# Reading a minibinder's interface with an EfeO-type cupredoxin-like protein

A histidine projects from one strand of the target, and three glutamates of the starting binder gather around it. The target is an EfeO-type cupredoxin-like domain-containing protein from Alphaproteobacteria, and the binder is a helical miniprotein of 91 residues. All structures and binding outcomes here come from a structure prediction model, and none is measured.

Target sequence: MTRTRTILLATGLTMTLGLAPLAAGQGAAQAADPVKLSVTIRDHRFDPPELRAPVGVAIEITVVNADATAEEFESKDLRIEKVIAGGHQTVLRLRPLAAGRYPFVGEYHEDTAKGVLVVGDAP

Starting binder sequence: MKFKDLSKEEREELAAFLAEVLELAEFRRNGDKSEEYEKLKKEVEAKYKKALKNPKLRELVKELFEEYEKGESLEEAKKELREFLKEVMKQ

Folding the sequences together gives this model.
């Protein structure tokens, strides 16, 4: 059957009928599609300055550097240091996060390039 | 370092080159040989050739490549280039 080779390959006793833990079918073991967010760096500022994501879902953030000069997306709490050349973009792929606030900055313009990723209903 | 002798436009050109070198290093680390990698590689080569035409940039660009080549790992070389880029951007 279609992707059924996974059922018999389930070393962990995954139920053959795809009951609660559908890990052997790869569908249940796979996270839901990531939430896709976008932020633009312009005039050394993030727009929007606040991004929101649900708890427990993988996150993809597309960072577009619309400035002519390079910038570095940096966040200690996200463990990211990513240089983005002027006019370029990148995709940051994040694991599911606990509820909370995850600040980030543009390292080369910390006084203006400030943002935050808010996960869950954290204020 | 000789950043004080560079005009704003020259610092921006150097920074753009450095940022693209760092991006290229990320593609290489991931083993990525996509069309995006090849496009970036050509952009880096073009910026390198342009920078060689300016005597003030030529020496800095060559110094950076020597530091990049000396790195025992790609990650250490990227750290040094990132710190250098930070110095350029904060002039």
């Amino acid at each position: 059957m279609t992707r059924t080779r996974t059922i018999l390959l389930a070393t962990g006793l995954t139920m053959t009928l795809g009951l609660a833990p559908l890990a052997a079918g790869q569908g249940a073991a796979q996270a839901a599609d990531p939430v896709k967010l976008s932020v633009t760096i312009r005039d050394h500022r993030f727009d929007p300055p606040e991004l929101r994501a649900p708890v427990g879902v993988a996150i993809e953030i597309t960072v577009v550097n619309a400035d002519a000069t390079a910038e570095e997306f940096e966040s200690k709490d996200l463990r990211i240091e990513k240089v983005i050349a002027g006019g370029h973009q990148t995709v940051l792929r994040l694991r599911p996060l606990a509820a909370g606030r995850y600040p980030f900055v543009g390292e080369y313009h910390e006084d203006t390039a400030k943002g935050v990723l808010v996960v869950g209903d954290a204020p | 370092m000789k950043f004080k002798d560079l005009s704003k436009e020259e610092r921006e050109e150097l920074a753009a080159f450095l940022a693209e070198v760092l991006e290229l290093a990320e593609f290489r680390r991931n083993g990525d040989k996509s069309e995006e990698y090849e496009k970036l590689k050509k952009e880096v080569e073009a910026k390198y050739k342009k920078a060689l035409k300016n005597p003030k940039l030529r020496e800095l660009v060559k110094e950076l490549f020597e530091e990049y080549e000396k790195g025992e790992s790609l990650e250490e070389a990227k750290k040094e280039l990132r710190e250098f880029l930070k110095e350029v951007m904060k002039q």

That histidine is target His88, and its binder partners are Glu20 and Glu23 on helix 1 and Glu43 on helix 2. Helix 1 also meets target Lys82, Val83 and Ala85, while helix 4 meets target Glu72, Val83, Glu107 and Tyr108. Each variant is made from, and compared with, the parent sequence, meaning the best design so far.

## Helices 1 and 4 against the target's strands and loops

A15Y+A19N+E26D+L85G alters both helices. On helix 1, Ala15 has no lasting target contact, Ala19 rests against target Ala85, and Glu26 forms a salt bridge with target Lys82. On helix 4, Leu85 lies against target Val83 and Tyr108. The predicted verdict is strongly detrimental, and the model cannot place the binder with confidence. Glycine removes a hydrophobic side chain and tends to loosen helices, but any of the four substitutions could contribute.

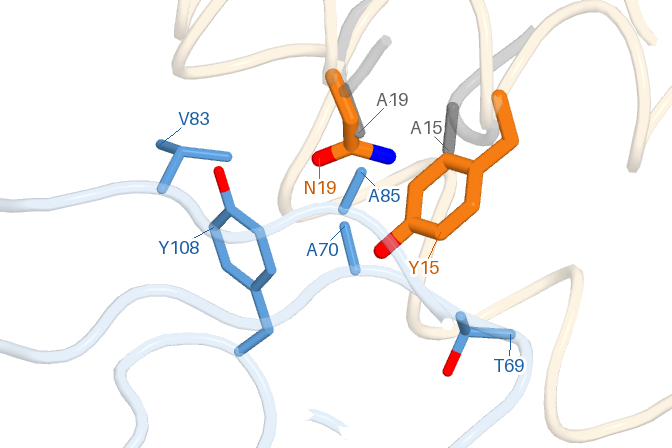
A19N and A15Y near target Val83, Ala85 and Tyr108, with old side chains in gray, new ones in orange and target residues in blue. These views use one predicted model apiece and draw its polar contacts as dashes; the text goes by what most predictions agree on, which may be fewer bonds.

R82E reverses a charge on helix 4, where Arg82 leans on target Glu72 and forms a salt bridge with it. Carrying R82E, the binder is predicted to bind far worse than the parent sequence. No reliable pose emerges, plausibly because an attraction has become a repulsion between two carboxylates.

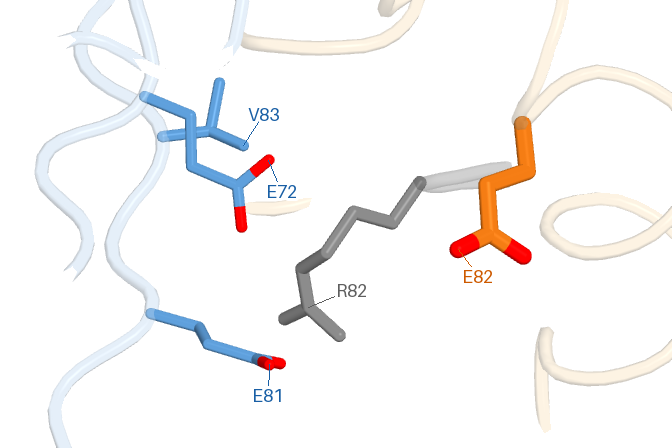
R82E overlaid on the parent's pose, with target Glu72, Glu81 and Val83.

E20H replaces a helix 1 glutamate that lies against target His88. Following this substitution, predicted binding is reduced, and the binder's placement becomes uncertain. Histidine is polar but lacks the negative charge, which suggests that the target's imidazole ring prefers a carboxylate at this spot.

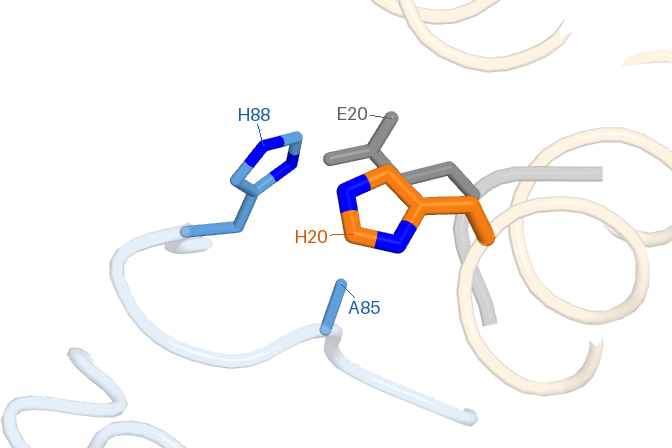
E20H beside target Ala85 and His88.

L85K puts lysine in place of the helix 4 leucine that touches target Val83 and Tyr108. From what the model says, it likely diminishes binding greatly. There is no dependable complex to inspect, but burying a charge against a valine and an aromatic ring would probably cost the lysine its surrounding water for little return.

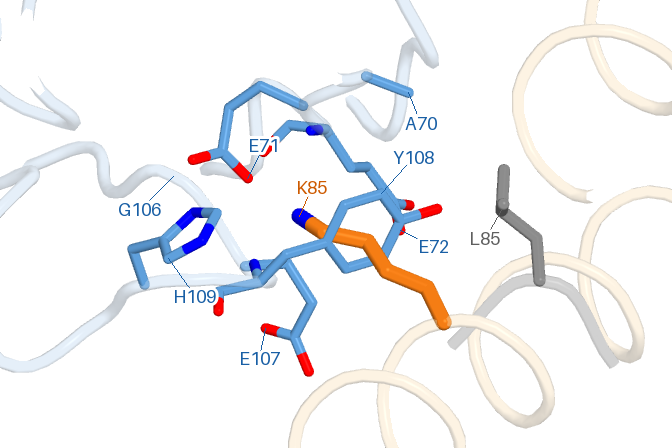
L85K overlaid on the parent's pose, with target residues including Glu72, Glu107 and Tyr108.

E43P+R82Y+L85M+K90R changes four contacting residues. Binder Glu43, on helix 2, hydrogen bonds to target His88. On helix 4, Arg82 and Lys90 form salt bridges with target Glu72 and Glu107, respectively, and Leu85 covers target Val83 and Tyr108. The model judges this variant strongly detrimental and finds no convincing placement. Proline may disrupt the helix, and tyrosine gives up a positive charge, although neither effect is isolated.

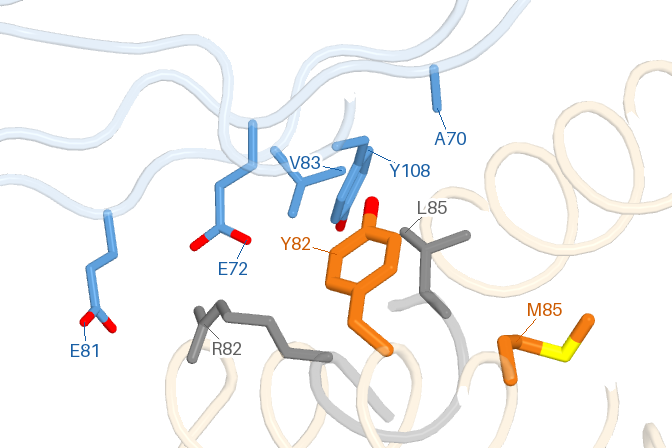
R82Y and L85M overlaid on the parent's pose, with target Glu72, Glu81, Val83 and Tyr108.

## Helix 1 around target His88

E20R puts a long, positive side chain where binder Glu20 touches target His88. With it, the binder is expected to bind far worse than the parent sequence. Its pose is unresolved. As with histidine, the carboxylate is gone, and arginine's bulk and opposite charge may explain the larger penalty.

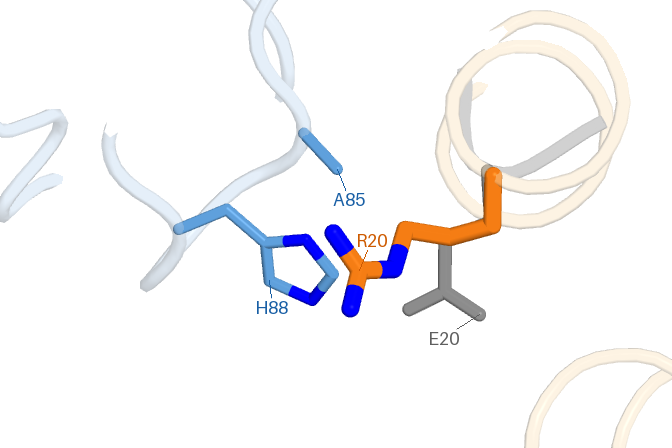
E20R overlaid on the parent's pose, beside target Ala85 and His88.

A25V enlarges a helix 1 alanine that makes no consistent contact with the target. Following A25V, modelled binding is enhanced, and this variant becomes the parent sequence. Val25 makes no consistent contact either, so the interface does not explain the gain. Better packing within the binder is one possibility.

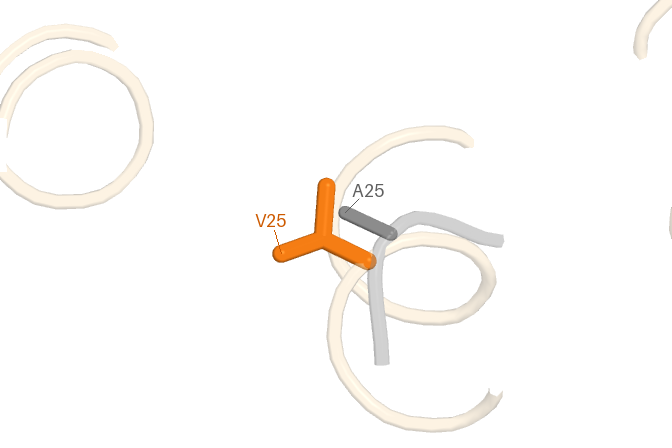
A25V, with no target residue near enough to be drawn.

E20A trims binder Glu20, the neighbor of target His88, to a methyl group. The model indicates that this likely diminishes binding sharply, and it offers no trustworthy pose. Alanine adds neither bulk nor positive charge, so the simplest reading of all three replacements is that glutamate itself supplies something useful.

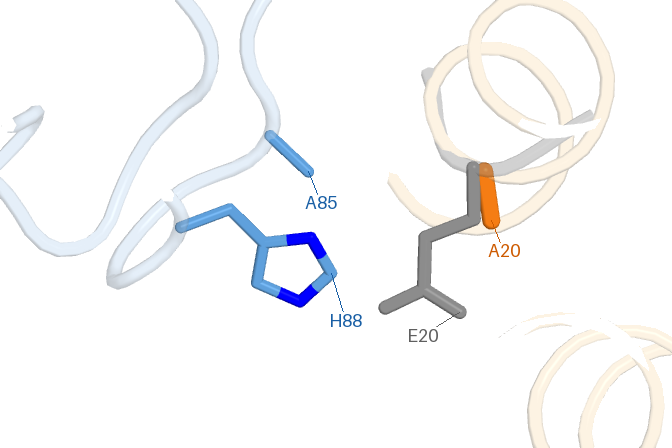
E20A overlaid on the parent's pose, beside target Ala85 and His88.

## Charges along helix 4

K86E reverses the charge of binder Lys86, which lies along target Glu107 and Tyr108 and forms a salt bridge with the former. The computed verdict is detrimental. Binder Glu86 still touches the tyrosine, but its negative charge now sits close to target Glu107. Retained packing apparently cannot make up for an ion pair turned repulsive.

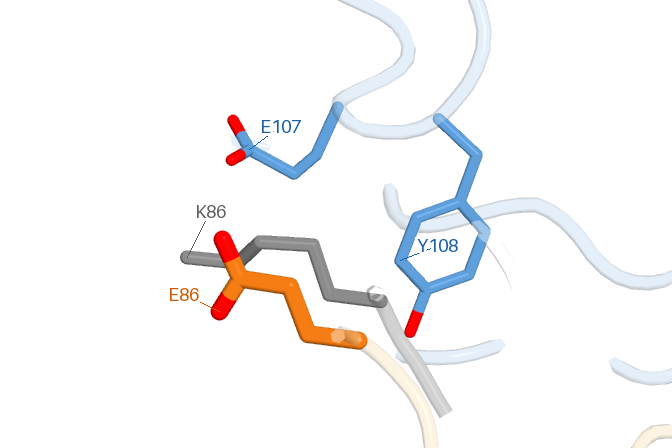
K86E beside target Glu107 and Tyr108.

L74D swaps a helix 4 leucine with no persistent target contact for a short acidic residue. Carrying L74D, the binder is predicted to bind better than the parent sequence, so the substitution is kept alongside A25V. Asp74 has no regular partner in this complex, though binder Glu23 gains contact with target Ile84. The benefit may be indirect, through a small change in how the binder sits.

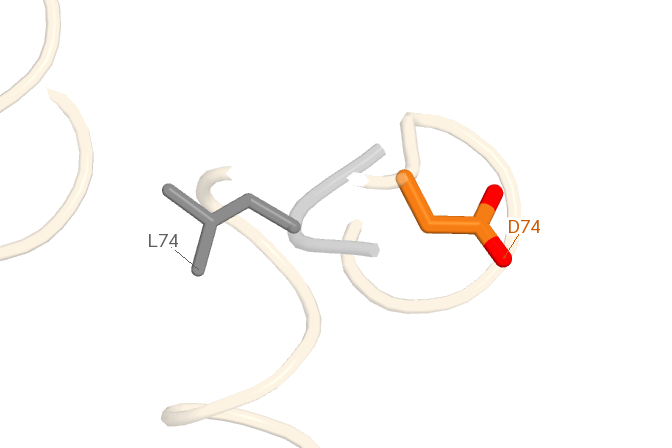
L74D with the old binder overlaid on the new pose and no target residue close enough to be drawn.

## Helix 1 along the stretch from target Lys82 to His88

A19D+E23R+R82K+M89E spans helices 1 and 4. Binder Ala19 touches target Ala85. Binder Glu23 lies across target Ile84, Ala85 and His88, hydrogen bonding to the alanine's backbone and to the histidine. Binder Arg82 now pairs with both target Glu72 and Glu81, and binder Met89 rests on target Tyr108. Following these substitutions, predicted binding is greatly reduced, with no credible pose. New charges at two nonpolar contacts are a plausible cause, but their effects cannot be separated from those of the other changes.

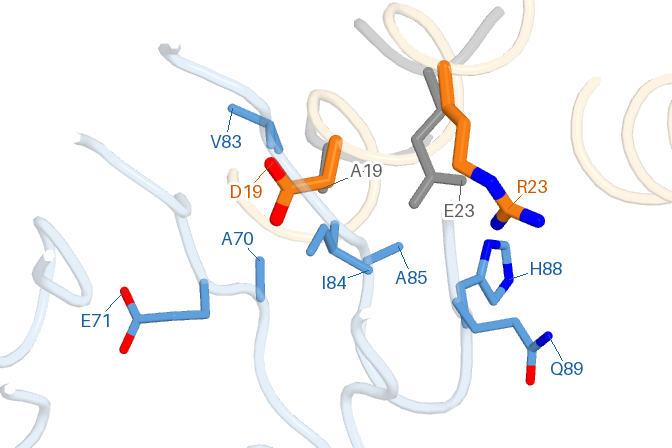
A19D and E23R overlaid on the parent's pose, with target Val83, Ile84, Ala85 and His88.

E26D shortens binder Glu26 by one methylene. In the current parent, this glutamate touches target Lys82 without the salt bridge it had at the start. According to the model, E26D likely enhances binding, and it joins the parent sequence. Asp26 does form the salt bridge, perhaps because the shorter side chain positions its carboxylate better. The same substitution appears in the first variant, a reminder that a poor combination can conceal a useful change.

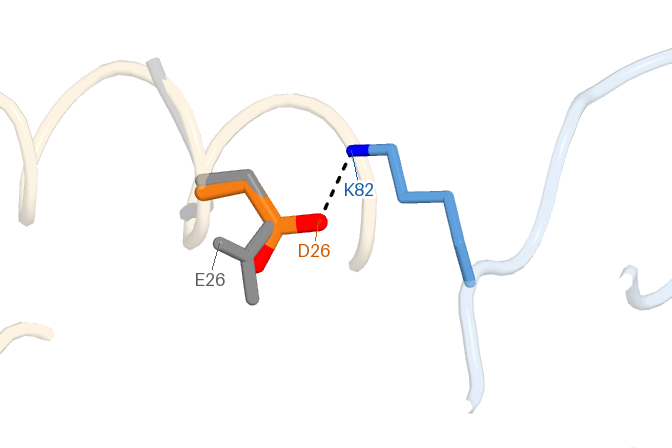
E26D beside target Lys82, with the old binder overlaid on the new pose.

E23M puts a nonpolar side chain of similar reach in place of binder Glu23, which covers target Ile84, Ala85 and His88 and hydrogen bonds to the latter two. The predicted verdict is inconsequential, and the parent stays. Met23 covers the same residues without the hydrogen bonds, suggesting that packing can be enough here. Elsewhere, binder Glu36 gains contact with target Gln89, and binder Lys39 touches target His88 and hydrogen bonds to the backbone of target Gly87. Binder Leu22 and Arg82 lose their packing against target Val83 and Glu81, respectively.

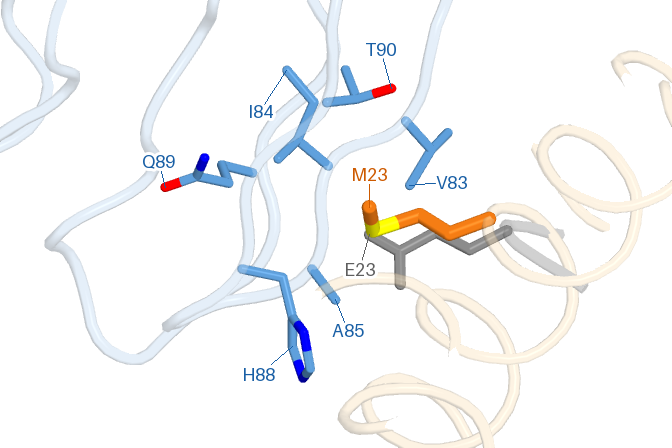
E23M among target Ile84, Ala85, His88 and Gln89.

E23G removes the same glutamate's side chain from target Ile84, Ala85 and His88 altogether. Carrying it, the binder is computed to bind far worse than the parent sequence. The model settles on no clear arrangement. Glycine probably leaves a gap at the interface and may also weaken helix 1.

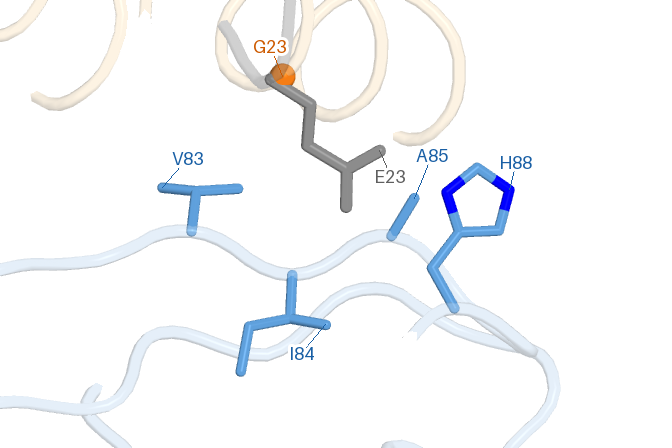
E23G overlaid on the parent's pose, with target Val83, Ile84, Ala85 and His88.

R29Q neutralizes a helix 1 arginine that has no regular partner on the target. Following R29Q, predicted binding is essentially unaltered, and the substitution is not kept. Gln29 also lacks a partner, although binder Asp26 now nestles against target Lys82. The charge at position 29 seems to matter little.

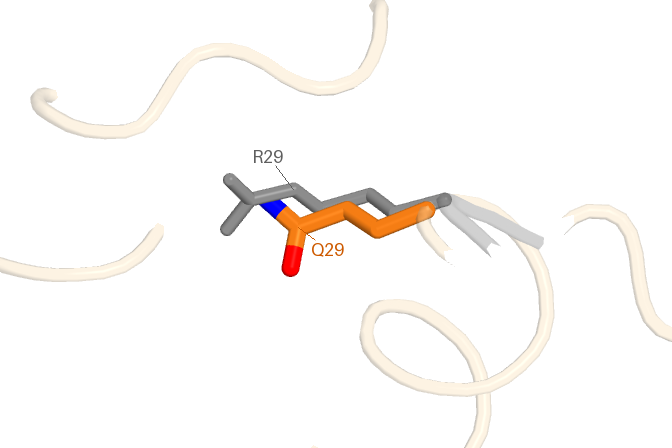
R29Q with the old binder overlaid on the new pose and no target residue within drawing distance.

E23A leaves a methyl group where binder Glu23 reaches target Ile84, Ala85 and His88. By the model's account, it likely diminishes binding severely. Ala23 only grazes target Val83 and Ala85, and binder Ala19 and Glu20 lose their respective contacts with target Ala85 and His88. Binder Glu36 and Lys39 gain the same contacts as with E23M, evidently without compensating. Since alanine favors helices, the problem it shares with glycine is probably insufficient reach.

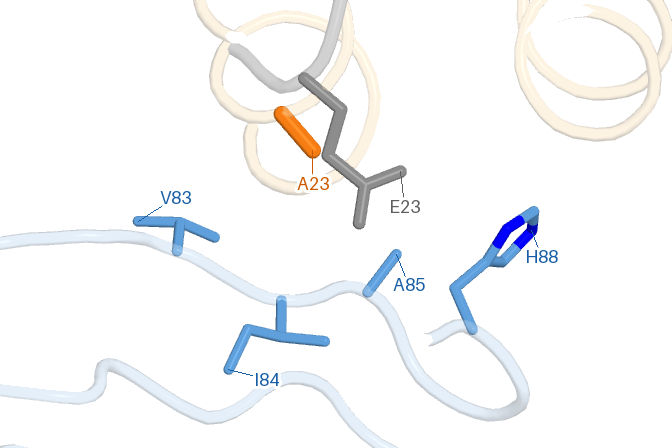
E23A facing target Val83, Ile84, Ala85 and His88.

## The center and margins of the interface

E23M+R28E+K78L+V88I combines one central substitution with three others. Binder Glu23 contacts target Ile84, Ala85 and His88, whereas Arg28 on helix 1 and Lys78 and Val88 on helix 4 have no sustained target contact. The model's verdict is beneficial, and all four substitutions enter the parent sequence.

The binder shifts on the target. Met23 covers the same patch as the glutamate, Glu28 just brushes target Leu9 and Ala10, and Leu78 and Ile88 still lack steady partners. Binder Asp26, Phe27 and Glu36 gain packing against target Lys82, Thr90 and Gln89, respectively, while binder Leu22 and Arg82 lose theirs against target Val83 and Glu81. Because E23M alone is neutral, the gain presumably needs at least one of the other substitutions, but which one is unknown.

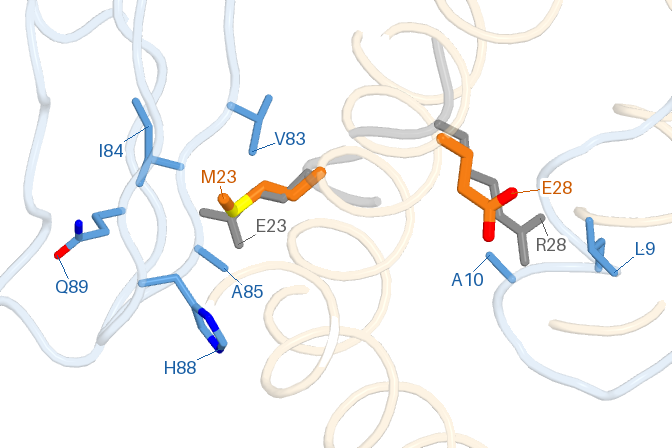
E23M and R28E with target Leu9, Ala10, Ile84, Ala85 and His88, the old binder overlaid on the new pose.

L81H introduces histidine at a helix 4 leucine that does not consistently touch the target. Carrying L81H, the binder is predicted to bind much like the parent sequence, which is retained. His81 finds no lasting partner, the pose moves, and binder Glu20 loses both its packing and a hydrogen bond to target His88. The contacts do not explain why that loss is tolerated.

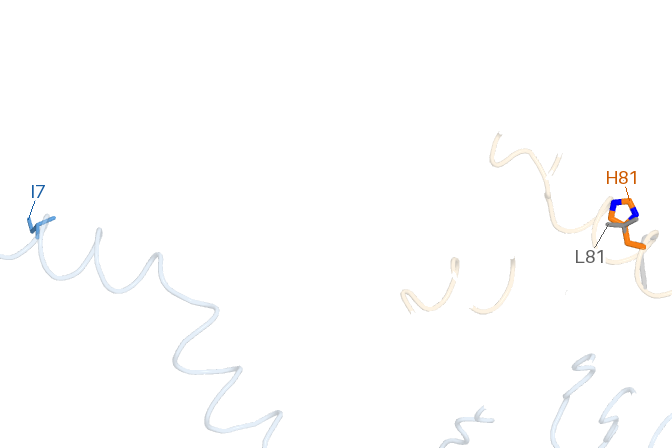
L81H near target Ile7.

## The whole interface

The best design carries E23M+A25V+E26D+R28E+L74D+K78L+V88I and is predicted to bind far better than the starting binder.

Final binder sequence: MKFKDLSKEEREELAAFLAEVLMLVDFERNGDKSEEYEKLKKEVEAKYKKALKNPKLRELVKELFEEYEKGESDEEALKELREFLKEIMKQ

Its confidently modelled interface also takes in the target's N-terminal region. Binder Leu24 meets target Ala10, binder Glu45 meets target Thr11, and binder Phe65 and Tyr68 together cover target Arg5, Ile7 and Leu8. Binder Asp74 forms a salt bridge with target Arg3, a contact absent when L74D first enters.

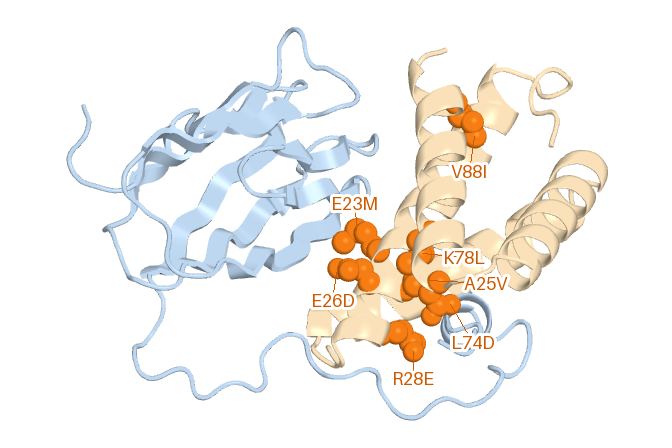
The final complex, with the target in pale blue, the binder in pale orange and side chains that differ from the start as orange spheres.

On binder helix 1, the predictions favor glutamate at position 20 beside target His88, a long side chain such as methionine or glutamate at 23 across target Ile84, Ala85 and His88, and aspartate at 26 opposite target Lys82. On helix 4, they favor positive residues at 82 and 86, facing target Glu72 or Glu81 and target Glu107, respectively, and a hydrophobic leucine at 85 against target Val83 and Tyr108.

Binder Ala19, Glu43 and Met89 also make contacts, but change only in combinations, so their individual importance is uncertain. Binder Val25 and Asp74 are each favored even without an immediate contact. The predictions argue against negative charge at binder positions 82 and 86, lysine at 85, glycine or alanine at 23, and giving up the glutamate at 20.